Substitutions in an antibody Fv against conserved oligomeric Golgi complex subunit 7

The target was conserved oligomeric Golgi complex subunit 7 from Mesangiospermae, possibly a single domain of it: SQVAEGATALFMEQLRGIHYITDRGAQQLAADIEYLNNVLSALSMPIPPFLSTFHACISTPRDQVRDLIKSDGGAQLDLPTAHLVSKIRRISLE

The starting Fv, numbered sequentially along each chain, was: VH: QVQLQESGPGLVKPSQTLSLTCSFSGFSLSTSAMAVGWIRQPSGKGLEWLAHISYRDFKDYNPSLKSRLTISKDTSKNQVSLKITSVTAADTAVYFCARSYYLNHNPIDWGQGTLVTVSS VL: DIQMTQSTSSLSASVGDRVTITCRASQDISNQLSWYQQKPGKAVKLLIYYASSLKSGVPSRFSGSGSGTDYTLTISSLQQEDFATYFCLQYYQLPLTFGQGTKLEIK

Predicted starting complex, target first:
């Protein structure tokens, strides 16, 4: 599980480096995060809050992301991560 | 606003299959990374998580009950269903459905619950 | 499975009192703990998530604290509407597991 923790940390670092993603790319990335979650679950490891928030924001339709972040759903989100994803997807929160 | 409402048979005989439906509004299991799960509470006792189903149709079950549980969804109707086979008096409880984010699992919004009694 | 223990099954208190309810996990759950309020015949209400984060719309007299295995819900000045049963939940790993509940009663 040290390998799984290290791989997860490297993956999160790569996500932090994304500057732009298309809607199709967002769908693929959501699937990649879900695959990682399946691996972590098989190892009885929890998913980090950064990844669960990243996934929620990347998997949400473009026209619903602002409401997600500003509604009571935002109460469960890591807001710095949510703002990062909105920028990567070029979604205005204003 | 998010709303969930449980419906069930009220009374079920031992050895039969209990079927429950959760109808919800204010979110969609086809377009949002959400999950809907079931939790029950026998009278005067603690809460017990049963199962959940995600927007991508991934399912998780409480291992202690897994062989008796089936969860499914109908996204066009905004409904999630739970079946419990071979019921006994131990399955008498108030049954709640609840919404969470898929990868978070924390129940955010709950229904009011529906009582199911297993009795001859 | 992670066992959640609320050592106090009931508490008596008066309006205006400061009330503390505790919850202990059988292992470190990395603050992935929620507190809920339950009243008979009503939908269960989420108060606190991630150990200390207040859900939108919940009065500020509610607060959560703790880490690792030990967590606390505090009501700073008890109101009439706060008499209810309070449960903790861990969502660190499946199966989700709940504390037994602490019933808060009028003294």
């Amino acid at each position: 599980s040290q390998v799984a923790e290290g791989a997860t940390a490297l993956f999160m670092e790569q996500l932090r480096g994304i500057h732009y993603i298309t809607d199709r790319g967002a769908q693929q990335l959501a699937a990649d995060i879900e695959y990682l979650n399946n691996v972590l679950s098989a190892l009885s490891m929890p998913i980090p809050p950064f990844l669960s928030t990243f996934h929620a924001c990347i998997s949400t339709p473009r026209d619903q992301v602002r409401d997600l972040i500003k509604s009571d759903g935002g109460a469960q989100l890591d807001l710095p991560t949510a703002h990062l994803v909105s920028k990567i997807r070029r979604i205005s929160l204003e | 606003q998010v709303q969930l409402q449980e419906s069930g048979p009220g009374l079920v005989k031992p050895s039969q299959t209990l079927s429950l439906t959760c109808s919800f509004s204010g979110f969609s299991l086809s377009t949002s990374a959400m999950a809907v799960g079931w939790i029950r509470q026998p009278s005067g006792k603690g809460l017990e998580w049963l199962a959940h189903i995600s927007y991508r149709d991934f399912k998780d079950y409480n291992p202690s009950l897994k062989s008796r549980l089936t969860i499914s969804k109908d996204t066009s109707k905004n409904q999630v269903s739970l079946k419990i086979t071979s019921v006994t008096a131990a399955d008498t409880a108030v049954y709640f459905c609840a919404r969470s984010y898929y990868l978070n699992h924390n129940p955010i919004d709950w229904g009011q619950g529906t009582l199911v009694t297993v009795s001859s | 499975d992670i066992q959640m223990t609320q050592s106090t099954s009931s508490l008596s208190a008066s309006v205006g009192d400061r009330v503390t309810i505790t919850c202990r996990a059988s292992q470190d759950i990395s603050n992935q703990l929620s507190w809920y309020q339950q009243k008979p015949g009503k939908a269960v209400k989420l108060l606190i998530y991630y150990a200390s984060s207040l859900k939108s719309g919940v009065p500020s007299r509610f607060s959560g604290s703790g880490s690792g295995t030990d967590y606390t819900l505090t009501i700073s000045s008890l109101q009439q509407e706060d008499f209810a049963t309070y449960f903790c939940l861990q969502y660190y790993q499946l199966p989700l597991t709940f504390g037994q509940g602490t019933k808060l009663e009028i003294k």

All structures and outcomes described here were predicted by a model, and none was measured in an experiment.

The first candidate carried heavy-chain Y101→F in CDR-H3 and scored below the starting design, which remained the running best. The tyrosine had rested against target L68, G73 and Q76, whereas the variant could not be placed on the target with confidence. Phenylalanine keeps the ring and lacks only the hydroxyl, so that polar tip may have mattered, although no hydrogen bond from it was seen.

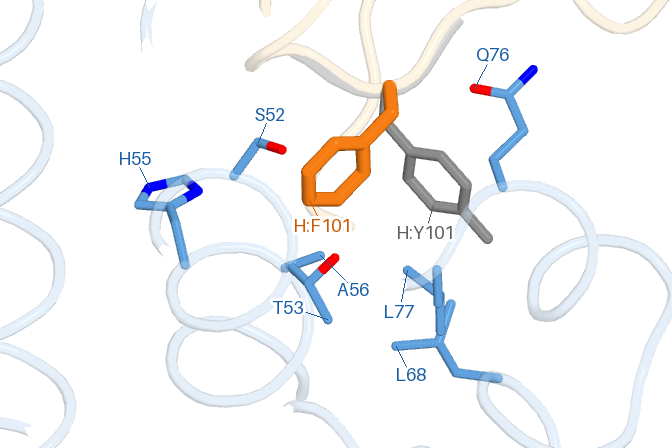
Heavy-chain Y101→F is overlaid on the earlier pose near target L68, Q76 and L77, with the old side chain in gray, the new one in orange and target residues in blue. These views use one predicted model apiece and draw its polar contacts as dashes; the text goes by what most predictions agree on, which may be fewer bonds.

Heavy-chain A33→M, in CDR-H1, was predicted to be deleterious. The alanine had only grazed target H55, A56 and S59, and no reliable pose emerged with methionine. A longer side chain can turn a glancing contact into close packing if there is a gap to fill, but there may have been little room against this helix.

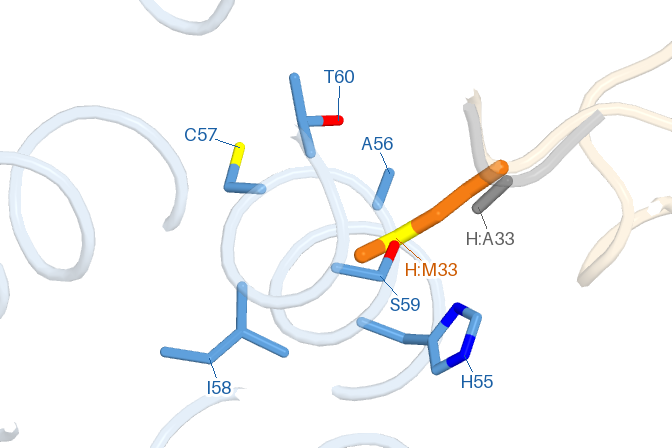
Heavy-chain A33→M is laid onto the earlier pose beside target H55, A56 and S59.

The next substitution, heavy-chain N104→S in CDR-H3, was predicted to be neutral and was not kept. Asparagine had brushed target Q76, and serine brushed target S52 instead. One small polar residue replaced another and one marginal contact replaced another, which suggests that neither contributed much.

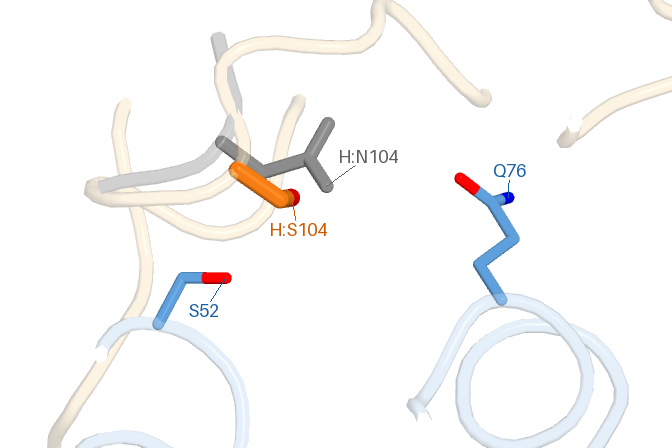
Heavy-chain N104→S is shown with target S52 and Q76.

With heavy-chain Y101→W, computed binding went down. The tyrosine's packing on target L68, G73 and Q76 gave way to an uncertain placement. Tryptophan is aromatic and can donate a hydrogen bond, but it is wider and holds its donor elsewhere. Taken with the phenylalanine result, this suggested that an aromatic ring alone was not enough.

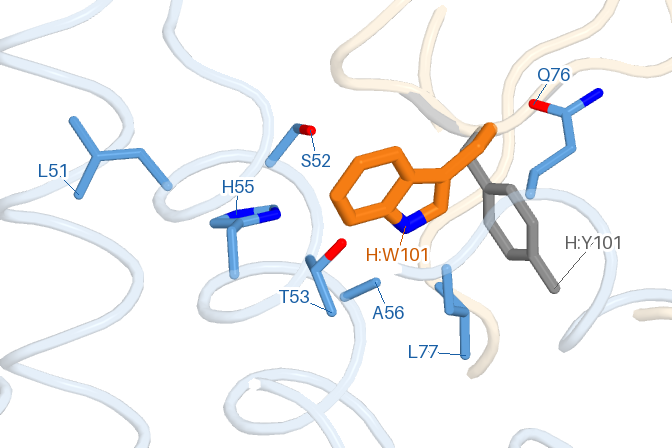
Heavy-chain Y101→W is superimposed on the earlier pose among target S52, H55, A56, Q76 and L77.

One candidate combined heavy-chain A33→W with heavy-chain Y101→F, and the predicted effect was negative. No dependable contacts replaced those of the alanine near target H55, A56 and S59 or those of the tyrosine on target L68, G73 and Q76. Phenylalanine had already been unfavorable alone, so the pair showed only that a large ring at position 33 did not rescue it.

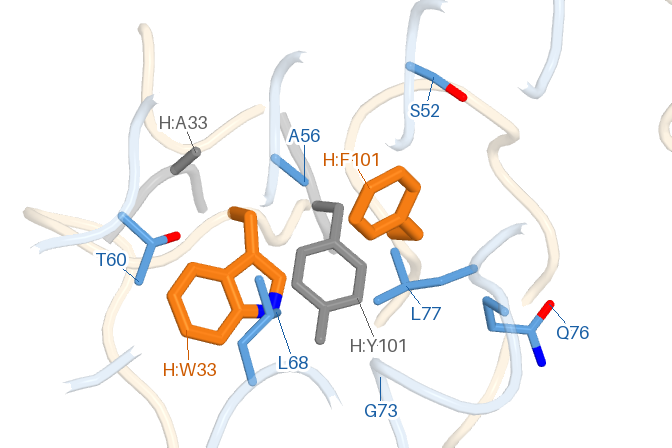
Heavy-chain A33→W and Y101→F appear with target A56, T60, L68, G73 and Q76.

Heavy-chain A33→Y, made by itself, was predicted to diminish binding. Alanine had sat lightly against the target helix at H55, A56 and S59, while the tyrosine variant had no well-defined position. Every candidate with a bulky residue here had now fallen short, consistent with a space that suits a small side chain.

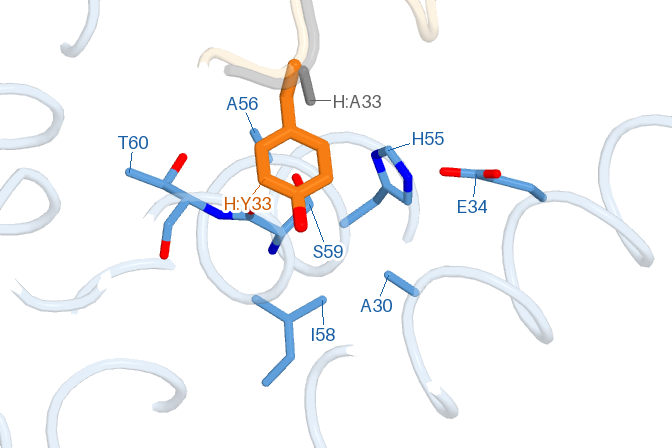
Heavy-chain A33→Y is overlaid on the earlier pose next to target E34, H55, A56 and S59.

A candidate with heavy-chain I108→L in CDR-H3 scored below the running best. Isoleucine had packed against target Q76, and the leucine variant could not be docked reliably. The two residues are alike in size and hydrophobicity but branch at different carbons, so the loss may reflect the shape of the contact or an effect on the loop backbone.

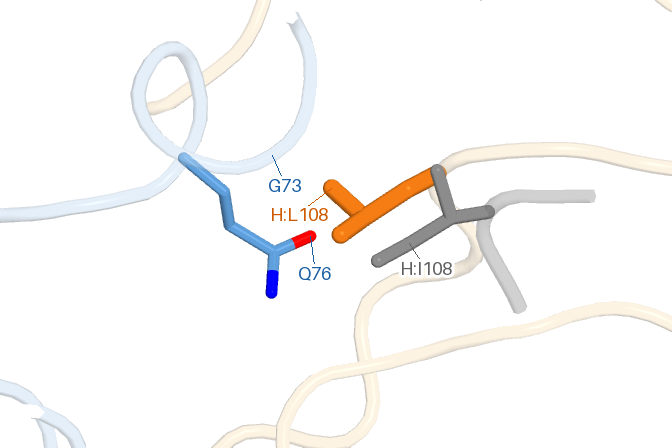
Heavy-chain I108→L is drawn with target G73 and Q76.

Light-chain Q32→H, in CDR-L1, had a negative predicted effect. The glutamine had made only faint contact with target I47, and the histidine variant's pose was uncertain. So slight a contact does not explain the result well, though a flexible amide may reach polar backbone atoms more easily than a ring can.

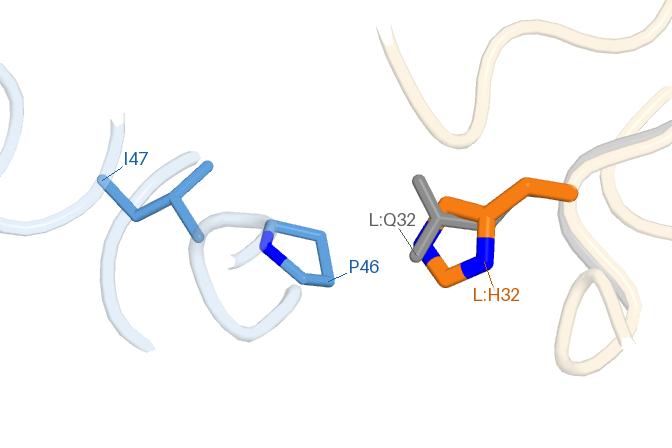
Light-chain Q32→H is laid onto the earlier pose by target P46 and I47.

Heavy-chain F58→P in CDR-H2 and heavy-chain R99→Y in CDR-H3 were made together, and computed binding went down. The phenylalanine had skimmed target E34 and N38, the arginine had no consistent partner on the target, and the variant gave no trustworthy pose. Proline restricts the backbone and tyrosine removes a positive charge. Either could have been responsible, and their effects could not be separated.

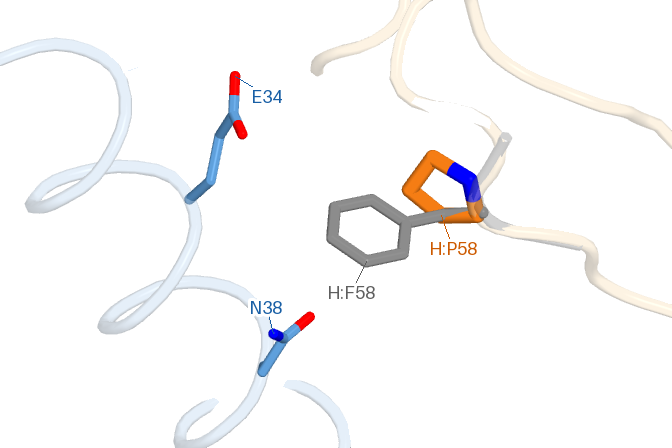
Heavy-chain F58→P is superimposed on the earlier pose with target E34 and N38.

Light-chain Y92→R, in CDR-L3, was predicted to be deleterious. The tyrosine had lain against target P46, a common pairing of an aromatic ring with a proline. With arginine the complex was poorly defined, perhaps because a long, charged side chain was a poor match for this nonpolar spot.

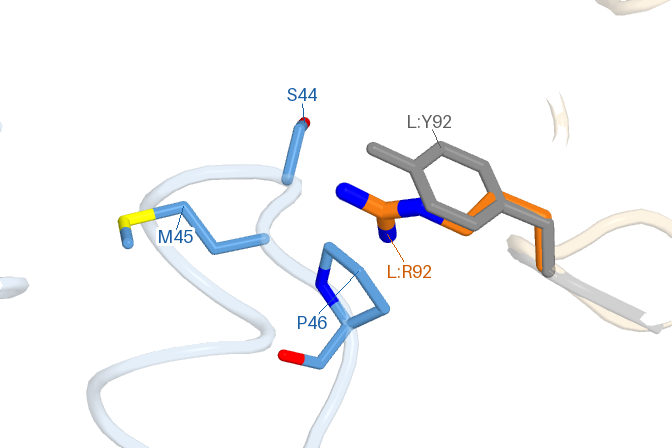
Light-chain Y92→R is overlaid on the earlier pose alongside target S44, M45 and P46.

For heavy-chain Y101→D, the predicted effect was negative. No firm pose remained in which to compare contacts, but aspartate is probably too short to cover target L68, G73 and Q76 as tyrosine had, and it would bring a charge to a partly nonpolar patch. Tyrosine had thus been preferred over a plainer ring, a larger ring and a small acid.

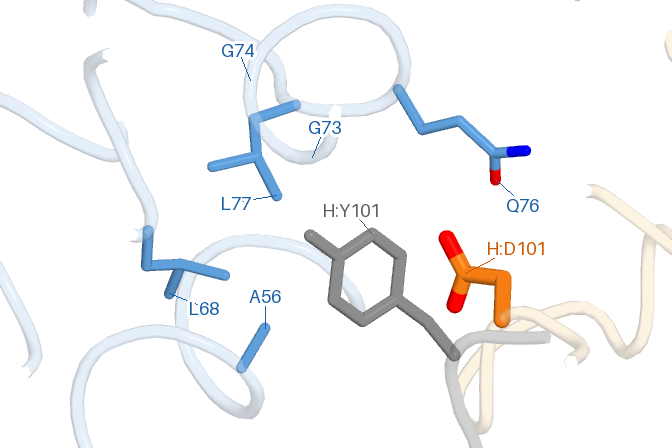
Heavy-chain Y101→D is set on the earlier pose near target L68, G73, Q76 and L77.

Heavy-chain N106→R, in CDR-H3, was predicted to diminish binding. The asparagine had just reached target Q76, and the arginine variant could not be positioned with any certainty. Arginine offers more reach and more hydrogen-bond donors, but its bulk or charge may have been hard to accommodate here.

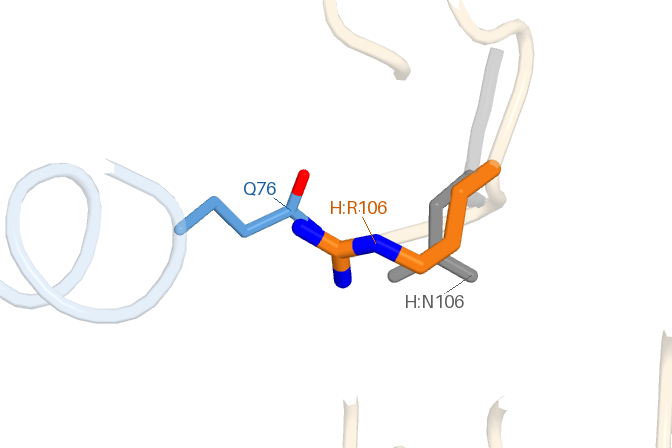
Heavy-chain N106→R is laid onto the earlier pose beside target Q76.

Computed binding went down with light-chain Q93→A in CDR-L3, so the starting design was still the running best. Glutamine had touched target S44 only lightly, and the alanine variant had no reliable placement. Trimming the side chain to a methyl group may have put this target loop out of its reach.

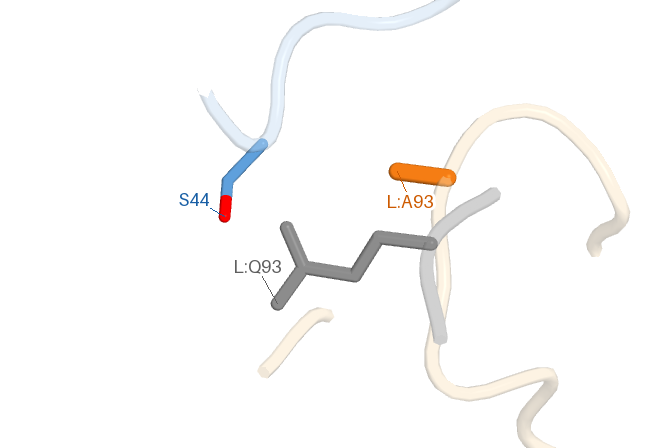
Light-chain Q93→A is shown with target S44.

The next candidate paired heavy-chain N106→Q with light-chain Y92→P and scored above the running best. Both substitutions were carried forward. Where asparagine had merely brushed target Q76, glutamine formed a hydrogen bond to it. An extra methylene plausibly brought the amide within range, without the charge and bulk of arginine.

On the light chain, proline kept the packing on target P46 and extended it to I47. Its compact, nonpolar ring may have suited this loop in a way that arginine had not, and may also have stiffened CDR-L3. Elsewhere, heavy-chain Y102 lost its packing on target H55. Neither substitution was tried alone, so the gain could be credited only to the pair.

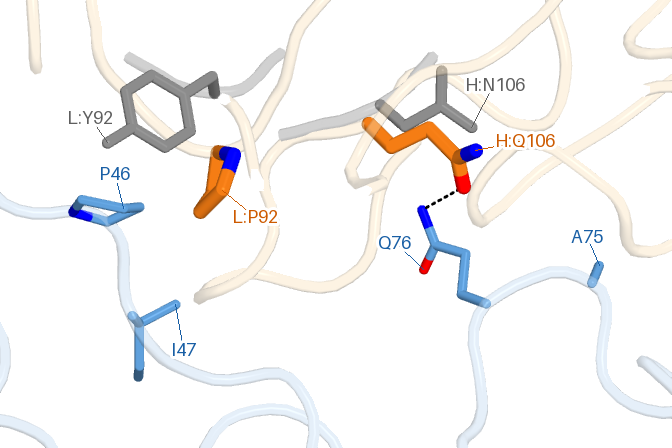
Light-chain Y92→P and heavy-chain N106→Q appear with target P46, I47, A75 and Q76.

Heavy-chain L103→Q, in CDR-H3, was predicted to be strongly deleterious and was discarded. In the running best, the leucine had nestled among target N37, I47, S52 and H55, bridging separate stretches of the target chain. The glutamine variant yielded no dependable pose. An amide is costly to bury unless it finds hydrogen-bond partners, so the large loss suggested that this site depended on a hydrophobic anchor.

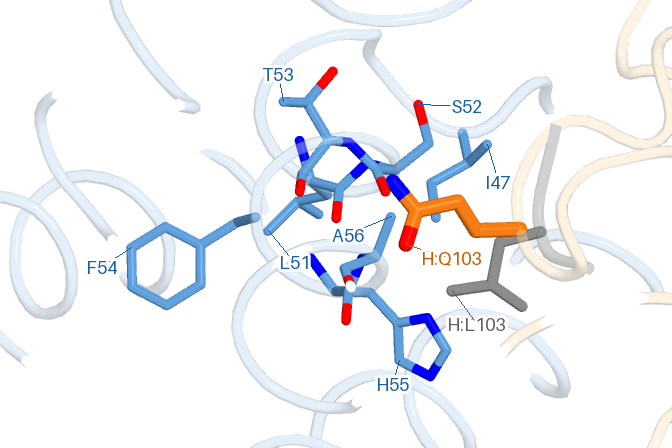
Heavy-chain L103→Q is superimposed on the earlier pose among target I47, L51, S52 and H55.

Light-chain Q93→L was predicted to boost binding, and this candidate became the running best. The glutamine had by then been packing against target S44, and leucine kept that contact while adding M45 and P46. A branched hydrophobic side chain is a natural partner for methionine and proline. Together with the earlier alanine result, this suggested that the position benefited from nonpolar character combined with enough length to reach the loop.

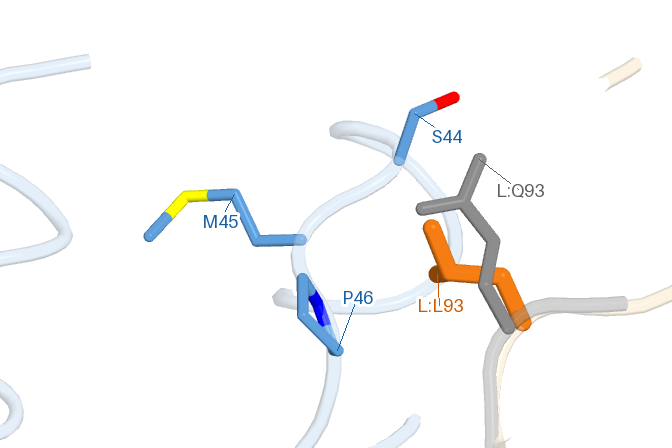
Light-chain Q93→L is drawn with target S44, M45 and P46.

With light-chain Y91→G in CDR-L3, computed binding went up sharply, and the substitution was kept. Neither tyrosine nor glycine made a steady contact with the target, and the changes appeared on the other chain. Heavy-chain R99 gained a salt bridge to target D72, heavy-chain Y101 gained packing on target Q76 (a contact also seen in the starting design), and heavy-chain L103 came against target E34 as heavy-chain Y102 left it. Removing the large ring may have given CDR-H3 room to settle onto the target, although the contacts alone do not establish that mechanism.

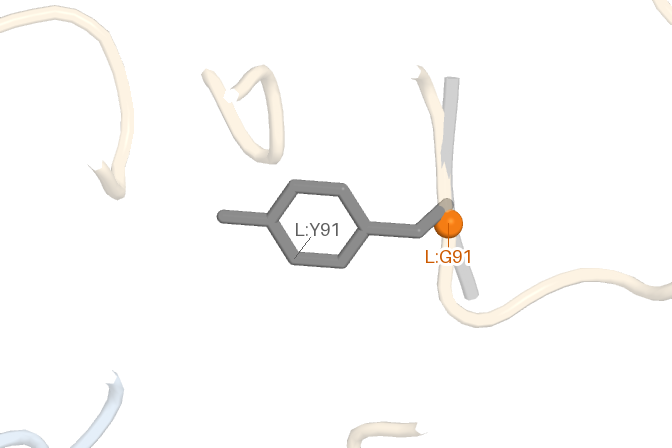
Light-chain Y91→G is shown with no target residue close enough to be drawn.

That candidate was the best overall and scored far above the starting design, with a confidently predicted interface. It carried heavy-chain N106→Q and light-chain Y91→G, Y92→P and Q93→L: VH: QVQLQESGPGLVKPSQTLSLTCSFSGFSLSTSAMAVGWIRQPSGKGLEWLAHISYRDFKDYNPSLKSRLTISKDTSKNQVSLKITSVTAADTAVYFCARSYYLNHQPIDWGQGTLVTVSS VL: DIQMTQSTSSLSASVGDRVTITCRASQDISNQLSWYQQKPGKAVKLLIYYASSLKSGVPSRFSGSGSGTDYTLTISSLQQEDFATYFCLQGPLLPLTFGQGTKLEIK

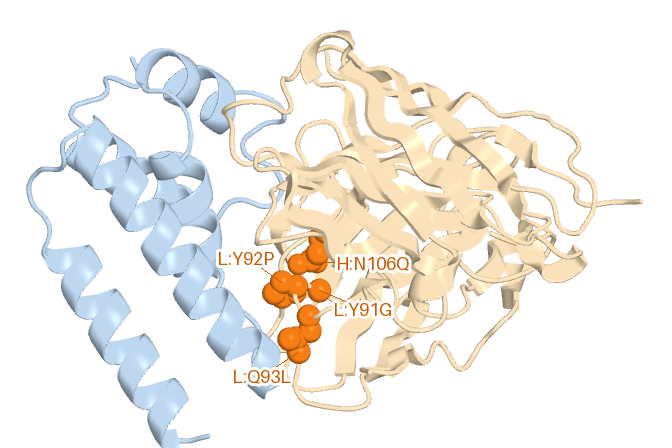
The whole final complex is shown with the target in pale blue, the binder in pale orange and the side chains that differ from the start as orange spheres.

Overall, the predictions favored a binder anchored by CDR-H3. Heavy-chain 103 called for a hydrophobic side chain, with leucine seated among target E34, N37, I47, S52 and H55. Heavy-chain 101 favored tyrosine, which finished against target A56, L68, Q76 and L77, and heavy-chain 108 favored isoleucine over leucine against target Q76. That target glutamine was a hub in the final model, also packed by light-chain L46, Y49 and Y50 and hydrogen-bonded by light-chain S34. Glutamine at heavy-chain 106 came in as part of a favorable pair, but its hydrogen bond was not among the final contacts.

In CDR-L3, the predictions favored nonpolar residues facing target S44 to I47, namely leucine at light-chain 93 and, less certainly, proline at 92, along with glycine in place of the ring at 91. Polar contacts completed the modelled interface. Heavy-chain R56 and R99 formed salt bridges with target E34 and D72 respectively, heavy-chain Y55 hydrogen-bonded to target E34 and H55, and light-chain Q32 bonded to the backbone of target I47.

The predictions argued most strongly against a polar amide at heavy-chain 103. They also disfavored replacing heavy-chain Y101, adding bulk at heavy-chain 33, placing arginine at heavy-chain 106 or light-chain 92, putting histidine at light-chain 32, and shortening light-chain 93 to alanine.